# Designing a minibinder against a phasin domain protein

The starting design was an 81-residue minibinder with three helices and a strongly acidic stretch between the first two. It had no reliably defined position on its target, a phasin domain-containing protein from Paracoccaceae, whose sequence here may represent a single domain.

Target sequence: MSFQWDDFIKRVLDGASLLAAQTVKGAVDQARKDTETFLRDTREKLERWTRALAKGDLERDEFELLIAARRSNMKMHALQAAGVTQNSLERFRSGLISLLIDSAFDVVS

Starting binder: MRKRKRSSTAASRRVRRRIKARLRKALEAYNKKVDGDDSDDDDDEEEDAAFLARIFKALLYLSDGDPDEIDYVYRFFDHLL

The predicted pose of the binder on its target:
Amino acid sequence: MSFQWDDFIKRVLDGASLLAAQTVKGAVDQARKDTETFLRDTREKLERWTRALAKGDLERDEFELLIAARRSNMKMHALQAAGVTQNSLERFRSGLISLLIDSAFDVVS
Amino acid sequence: MRKRKRSSTAASRRVRRRIKARLRKALEAYNKKVDGDDSDDDDDEEEDAAFLARIFKALLYLSDGDPDEIDYVYRFFDHLL
Repeated sequence: MSFQWDDFIKRVLDGASLLAAQTVKGAVDQARKDTETFLRDTREKLERWTRALAKGDLERDEFELLIAARRSNMKMHALQAAGVTQNSLERFRSGLISLLIDSAFDVVS
Repeated sequence: MRKRKRSSTAASRRVRRRIKARLRKALEAYNKKVDGDDSDDDDDEEEDAAFLARIFKALLYLSDGDPDEIDYVYRFFDHLL
């Protein structure tokens, strides 16, 4: 069972652009950059977890907990430099967690 | 996926659900604290590791020697690390 990593990354980055319009006042370039940074920094874990998910070795709610455990690793430096408020950052992080989960399951299914 | 060695039982599902519920609450509390704190990039990895170690130990304590709960806690944290 293979996981389409390129498809997953595309879904997440496209979704981050839409999420930015809803949460950080259209700071789309900054949102994409911060999302790319997270994906790069977490790549080894995400690849392990999505592979385990596709193989049936990891349940959906277990995957959700693993993603939630990485919330503090979403540093958001570009959004912070753009002057985004803490409340907007928190909304973006929460949306990004949901987006990562939904994108993984869209690719697996 | 279907012909698995360790198939789930009702007791096994109850244990896993209980552990996941405990972990979810701990993560929610930790993430709320981190969201309200402006932490330095240099020590975030150490803070996260210390937090996970504390949760791991607490979950082992709450397992109270139940071998099924202990086994699941070890297997789940193997994914996390």

All structures and effects described here came from computer prediction, and none was measured. Each mutant was built on the running best and compared with it. Edits always refer to the binder.

## The three helices

Mutant 1 combined Y30F, D44N, L52E and L80H, at positions with no assignable contacts. Predicted affinity was lower, and the edits were dropped. The binder still lacked a defined pose, so no contact could explain the decline.

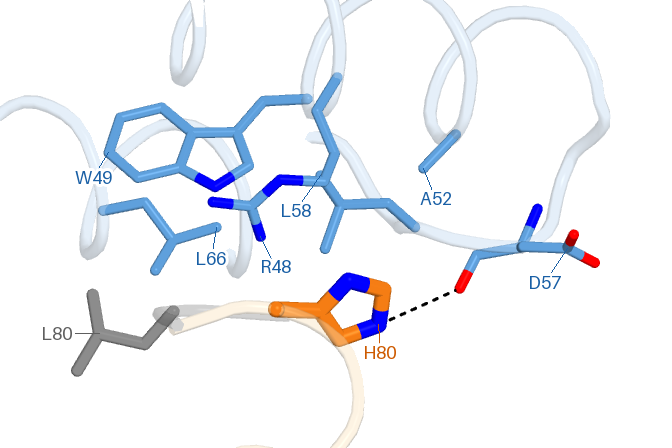
L80H near target W49, L58 and L66, with the old binder overlaid on the new pose; close-ups show old side chains in gray, new ones in orange and target residues in blue. Here and below, any dashes link polar atoms that lie close in one sampled model; the text follows the consensus of the predictions, so the two can differ.

Mutant 2 made V34N in helix 1 and F76M and H79Y in helix 3, again without known contacts. It was predicted to stabilize the complex greatly and became the running best. The binder now docked, with Y79 packed against target W49, A52, L58 and L66 and its backbone hydrogen-bonded to target R48 and W49. Binder M76 lay against target E62, while N34 had no consistent partner. Tyrosine's broad ring plausibly suited this hydrophobic patch, although the three edits shared the credit.

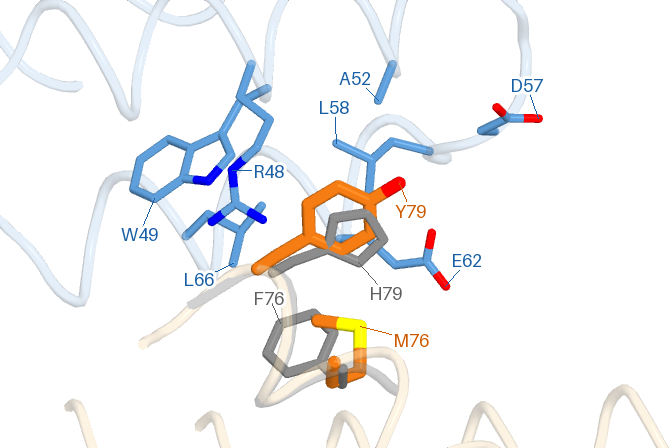
H79Y and F76M with target R48, W49, A52, L58, E62 and L66.

## Contacts along the docked face

Mutant 3 carried D44E, D48Q, M76K and L81M. In helix 2, D44 had formed a salt bridge with target K75, and D48 hydrogen bonds with target S72 and N73. Binder M76 had touched target E62, and the backbone of L81 had bonded to target K45. Predicted affinity fell sharply, and the pose became uncertain. Lysine might have paired with target E62, but any such benefit did not rescue the combination.

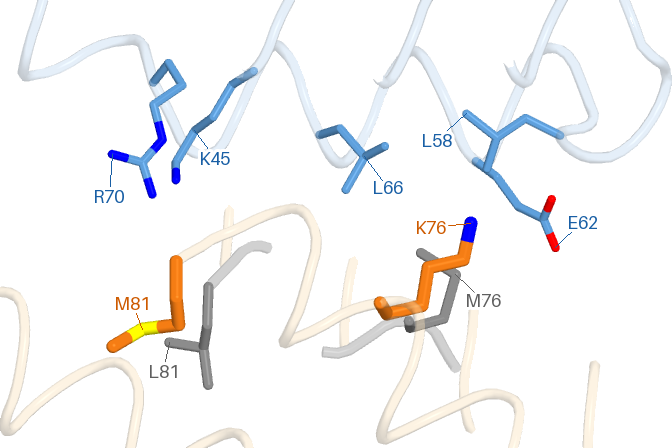
M76K and L81M overlaid on the earlier pose, near target K45, E62 and L66.

Mutant 4 introduced R16Y, R24Y, L27N and R75L. Binder R16 had paired with target E59, R24 had rested on target L65, and L27 on target L65 and A69. Binder R75 had bonded to the target's D57 backbone and paired with its E62. The set was predicted to destabilize the complex severely, leaving no reliable pose. Removing two salt bridges while placing polar asparagine against a nonpolar surface may have been too costly.

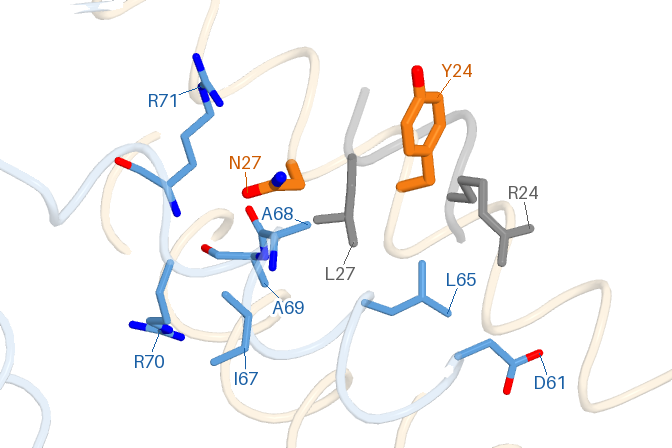
L27N and R24Y overlaid on the earlier pose, near target L65, A68 and A69.

In mutant 5 the edits were Y30D, D35G, G36K and L80Q. Binder Y30 had only grazed target S72. In the loop, D35 had paired with target R71, and the G36 backbone had bonded to target E90. Binder L80 had packed against target L66, with a backbone bond to target R70. Predicted affinity was much lower, with no clear docking. Likely costs included the lost carboxylate, the loss of glycine's backbone freedom and a polar replacement for leucine.

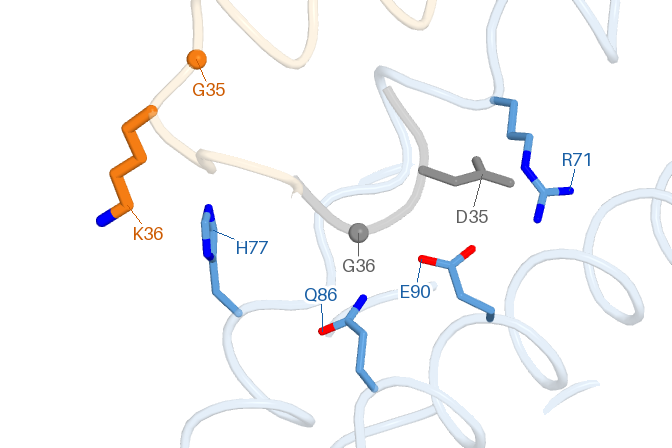
D35G and G36K overlaid on the earlier pose, near target R71 and E90.

## Helix 3 and its surroundings

Mutant 6 joined R24L, Y30L and Y79T, altering the contact with target L65, the light touch on target S72 and the ring against target W49, A52, L58 and L66. A large destabilization was predicted, and the binder lost its placement. Threonine was probably too short to span the patch, though it was not tested alone.

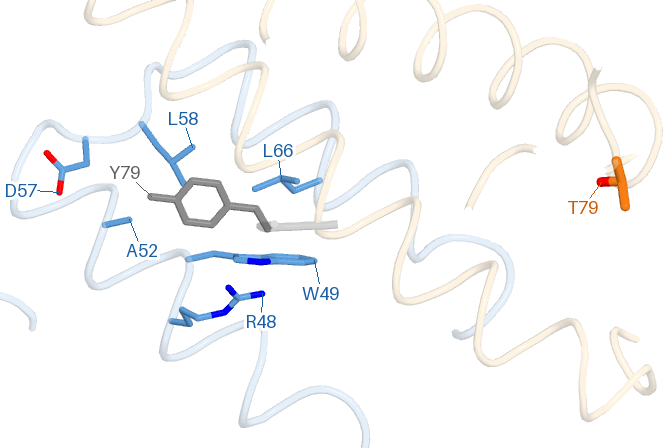
Y79T overlaid on the earlier pose, with target W49, A52, L58 and L66.

Mutant 7 brought together R24V, Y30K, L80Y and L81I. The first two positions had touched target L65 and S72, while the terminal leucines had made backbone bonds to target R70 and K45, and L80 had packed against target L66. Predicted affinity dropped steeply, and no dependable pose remained. A bulkier residue at 80 and a β-branched one at 81 may have disturbed the binder's tail.

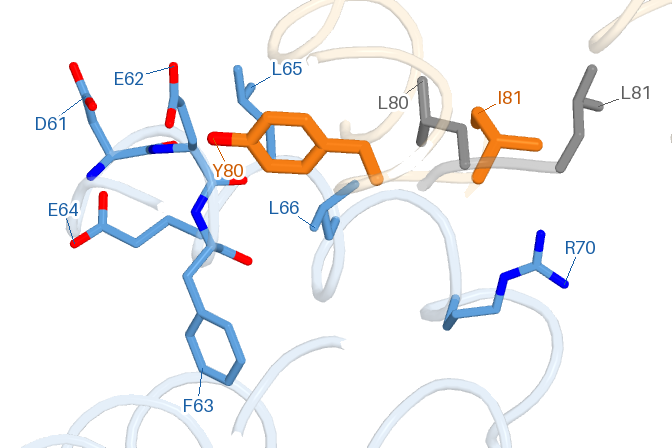
L80Y and L81I overlaid on the earlier pose, near target E62, L66 and R70.

Mutant 8 made the single edit Y79K, replacing the ring that lay against target W49, A52, L58 and L66. This alone was predicted to destabilize the complex greatly, and docking became undefined. Lysine is long but narrow, so it probably covered the patch poorly while bringing a positive charge near target R48.

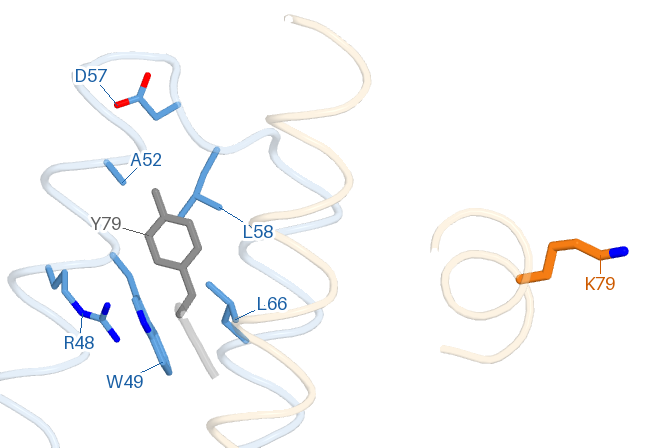
Y79K overlaid on the earlier pose, with target R48, W49, L58 and L66.

Mutant 9 combined Y79V, at the same patch, with the loop edits D38E and D40L. Binder D38 had paired with target R93, packed against target Q80 and made a backbone bond to target H77, which D40 had brushed. Predicted affinity was far lower, without a trustworthy pose. Valine's showing suggested that a hydrophobic residue at 79 also needed size, although the loop edits may have contributed.

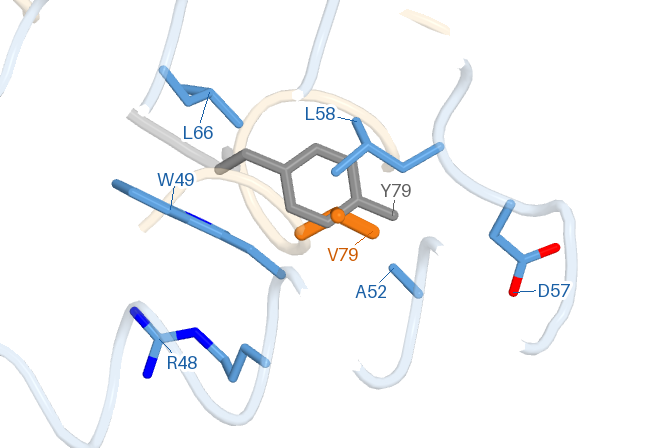
Y79V with target W49, A52, L58 and L66.

## The acidic loop and helix 2

Mutant 10 comprised K20N, D35W, D38T and D78W. All four old residues had formed salt bridges: K20 with target E59 and D61, D35 with target R71, D38 with target R93, and D78 with target R48. The complex was predicted to be much less stable, and its geometry became uncertain. Neutralizing so many charge pairs was a plausible cause, but their individual worth remained unknown.

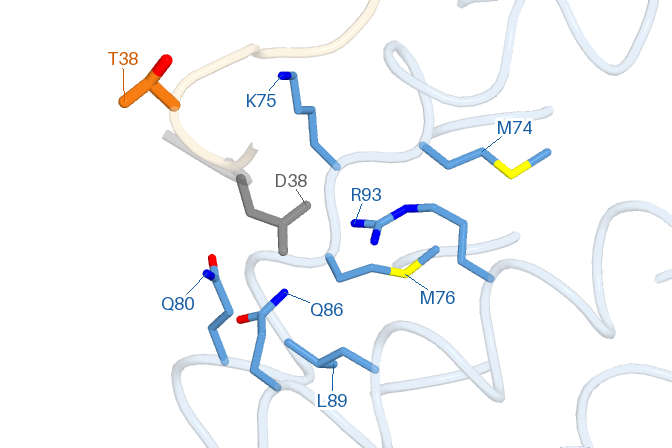
D38T overlaid on the earlier pose, near target Q80, Q86 and R93.

Mutant 11 changed only D48L, at the aspartate that had hydrogen-bonded to target S72 and N73. Predicted affinity was higher, and this mutant became the running best. Leucine packed against target R70, while the salt bridge between binder R16 and target E59 disappeared. Arginine's hydrocarbon stem offers a nonpolar surface, and covering it may have been worth more than hydrogen bonds that required stripping water from a carboxylate.

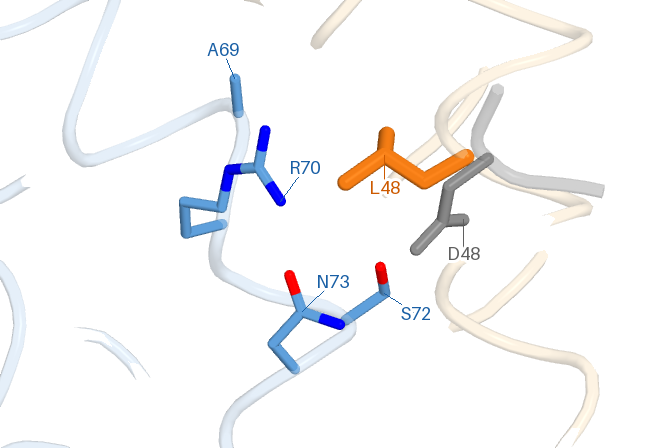
D48L with target A69, R70, S72 and N73.

Mutant 12 carried R16E, R24M and E45M. Binder R16 now only skimmed target E59, R24 still lay on target L65, and E45 had a salt bridge with target R70. The edits were predicted to destabilize the complex heavily, and no firm pose emerged. Breaking that bridge and placing a glutamate near target E59 could both have hurt.

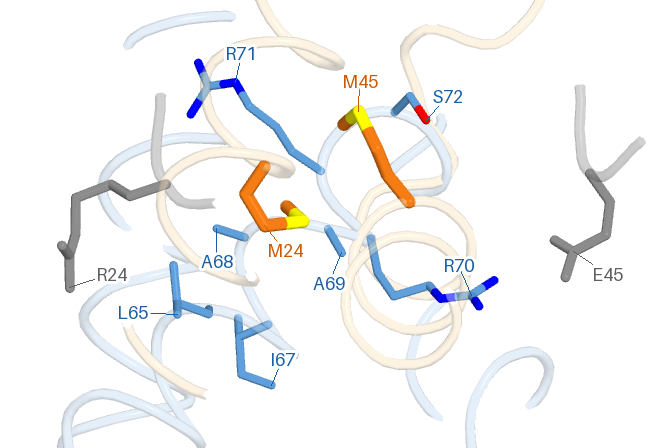
R24M and E45M overlaid on the earlier pose, near target L65, A69 and R70.

Mutant 13 made L27H, D35E, G36K and D78T. The old residues had supplied, respectively, packing on target L65 and A69, a salt bridge to target R71, and backbone bonds to target E90 and R48. Predicted affinity plunged, and the docking was unresolved. Keeping the charge at 35 did not save this set, which shared G36K with mutant 5 and, like mutant 4, made position 27 polar.

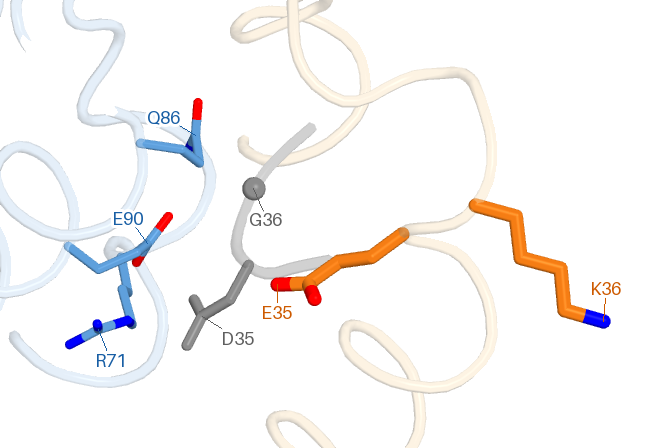
D35E and G36K overlaid on the earlier pose, near target R71, Q86 and E90.

## Helices 1 and 3 and the chain's N terminus

Mutant 14 combined R24K, D37E, L48A and Y79H. Binder R24 had packed against target L65, D37 had grazed target K75, L48 had covered target R70, and Y79 had spanned the hydrophobic patch. Predicted affinity was much lower, though a pose survived. Binder K24 kept its contact, E37 had no regular partner, and A48 only brushed target N73. Histidine retained backbone bonds and packing on target L58 and L66, but no longer packed against target W49 or A52. The loop also lost its contacts from D38 to target Q80 and R93, and binder L80 lost its bond to target R70. Smaller side chains at 48 and 79 probably accounted for part of the decline.

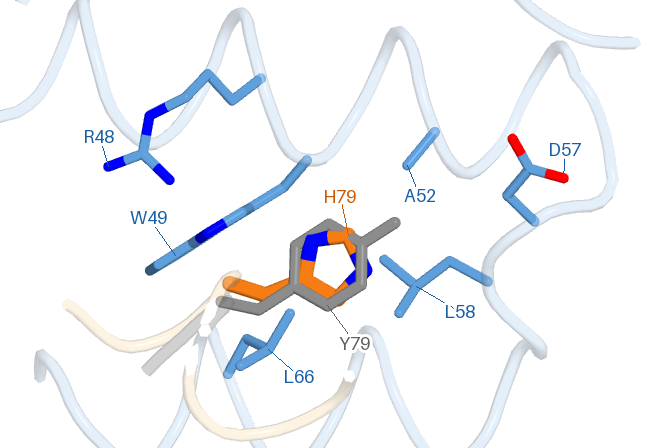
Y79H with target R48, W49, A52, L58 and L66.

Mutant 15 introduced K20L, L27V, D44P and R75F. Binder K20 had paired with target E59 and D61, L27 had packed against target L65 and A69, and D44 had paired with target K75. Binder R75 no longer had a consistent partner. The set was predicted to stabilize the complex and became the running best. Now L20 packed against target E62, V27 against target L65, A68 and A69, and F75 against target L58. Binder P44 touched the target only lightly, and R24 left target L65. Added nonpolar packing appeared to outweigh the lost salt bridges, though no edit was isolated.

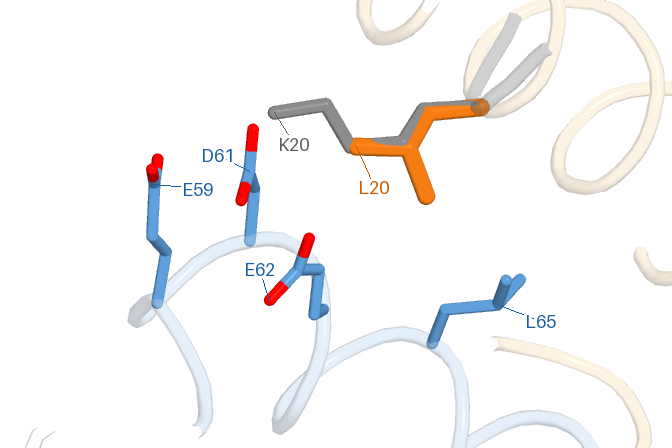
K20L with target E59, D61, E62 and L65.

Mutant 16 made R2S and K3P, at N-terminal positions without persistent contacts, and N34V, where asparagine had grazed target S72. Predicted affinity was essentially unchanged, and the edits were not kept. The new terminal residues remained unengaged and valine made the same slight contact, which probably explained the indifference. Binder D38 lost a hydrogen bond to target Q86 but also an unfavorable approach to target E90.

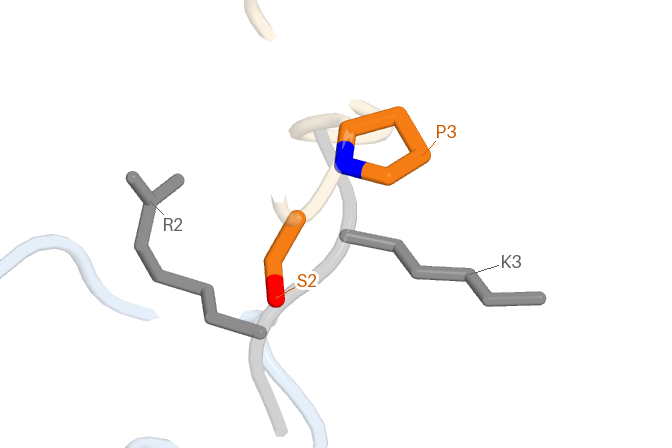
R2S and K3P, with the old binder overlaid on the new pose and no target residue close enough to draw.

## What this target wants from a binder

The best design overall was mutant 15, which carried K20L, L27V, V34N, D44P, D48L, R75F, F76M and H79Y. It had a confidently modelled interface and far higher predicted affinity than the start.

Final binder: MRKRKRSSTAASRRVRRRILARLRKAVEAYNKKNDGDDSDDDDPEEELAAFLARIFKALLYLSDGDPDEIDYVYFMFDYLL

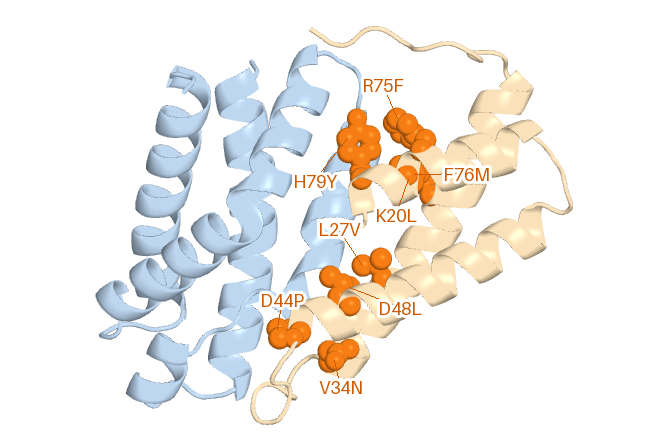
The final complex, with the target pale blue, the binder pale orange and side chains that differ from the start as orange spheres.

The predictions favored, above all, a large aromatic residue at binder position 79, covering target W49, A52, L58 and L66. Around it, binder F75, M76 and L80 packed against target L58, E62 and L66, Y72 hydrogen-bonded to target E62, and the backbone of residues 78 to 81 bonded to target R48, W49, R70 and K45.

They also favored nonpolar side chains at binder positions 20, 23 and 27, along target E62, L65, A68 and A69, and leucine over aspartate at 48, against target R70. The best design retained binder D35, D38 and D78 opposite target R71, R93 and R48, and G36 beside target E90, although these were tested only in combinations.

The predictions argued against lysine or smaller side chains at 79 and, less directly, against polar residues at 27 or 80 and wholesale changes to the acidic loop. Salt bridges were not all indispensable: on this target, trading some for close hydrophobic packing was compatible with higher predicted affinity.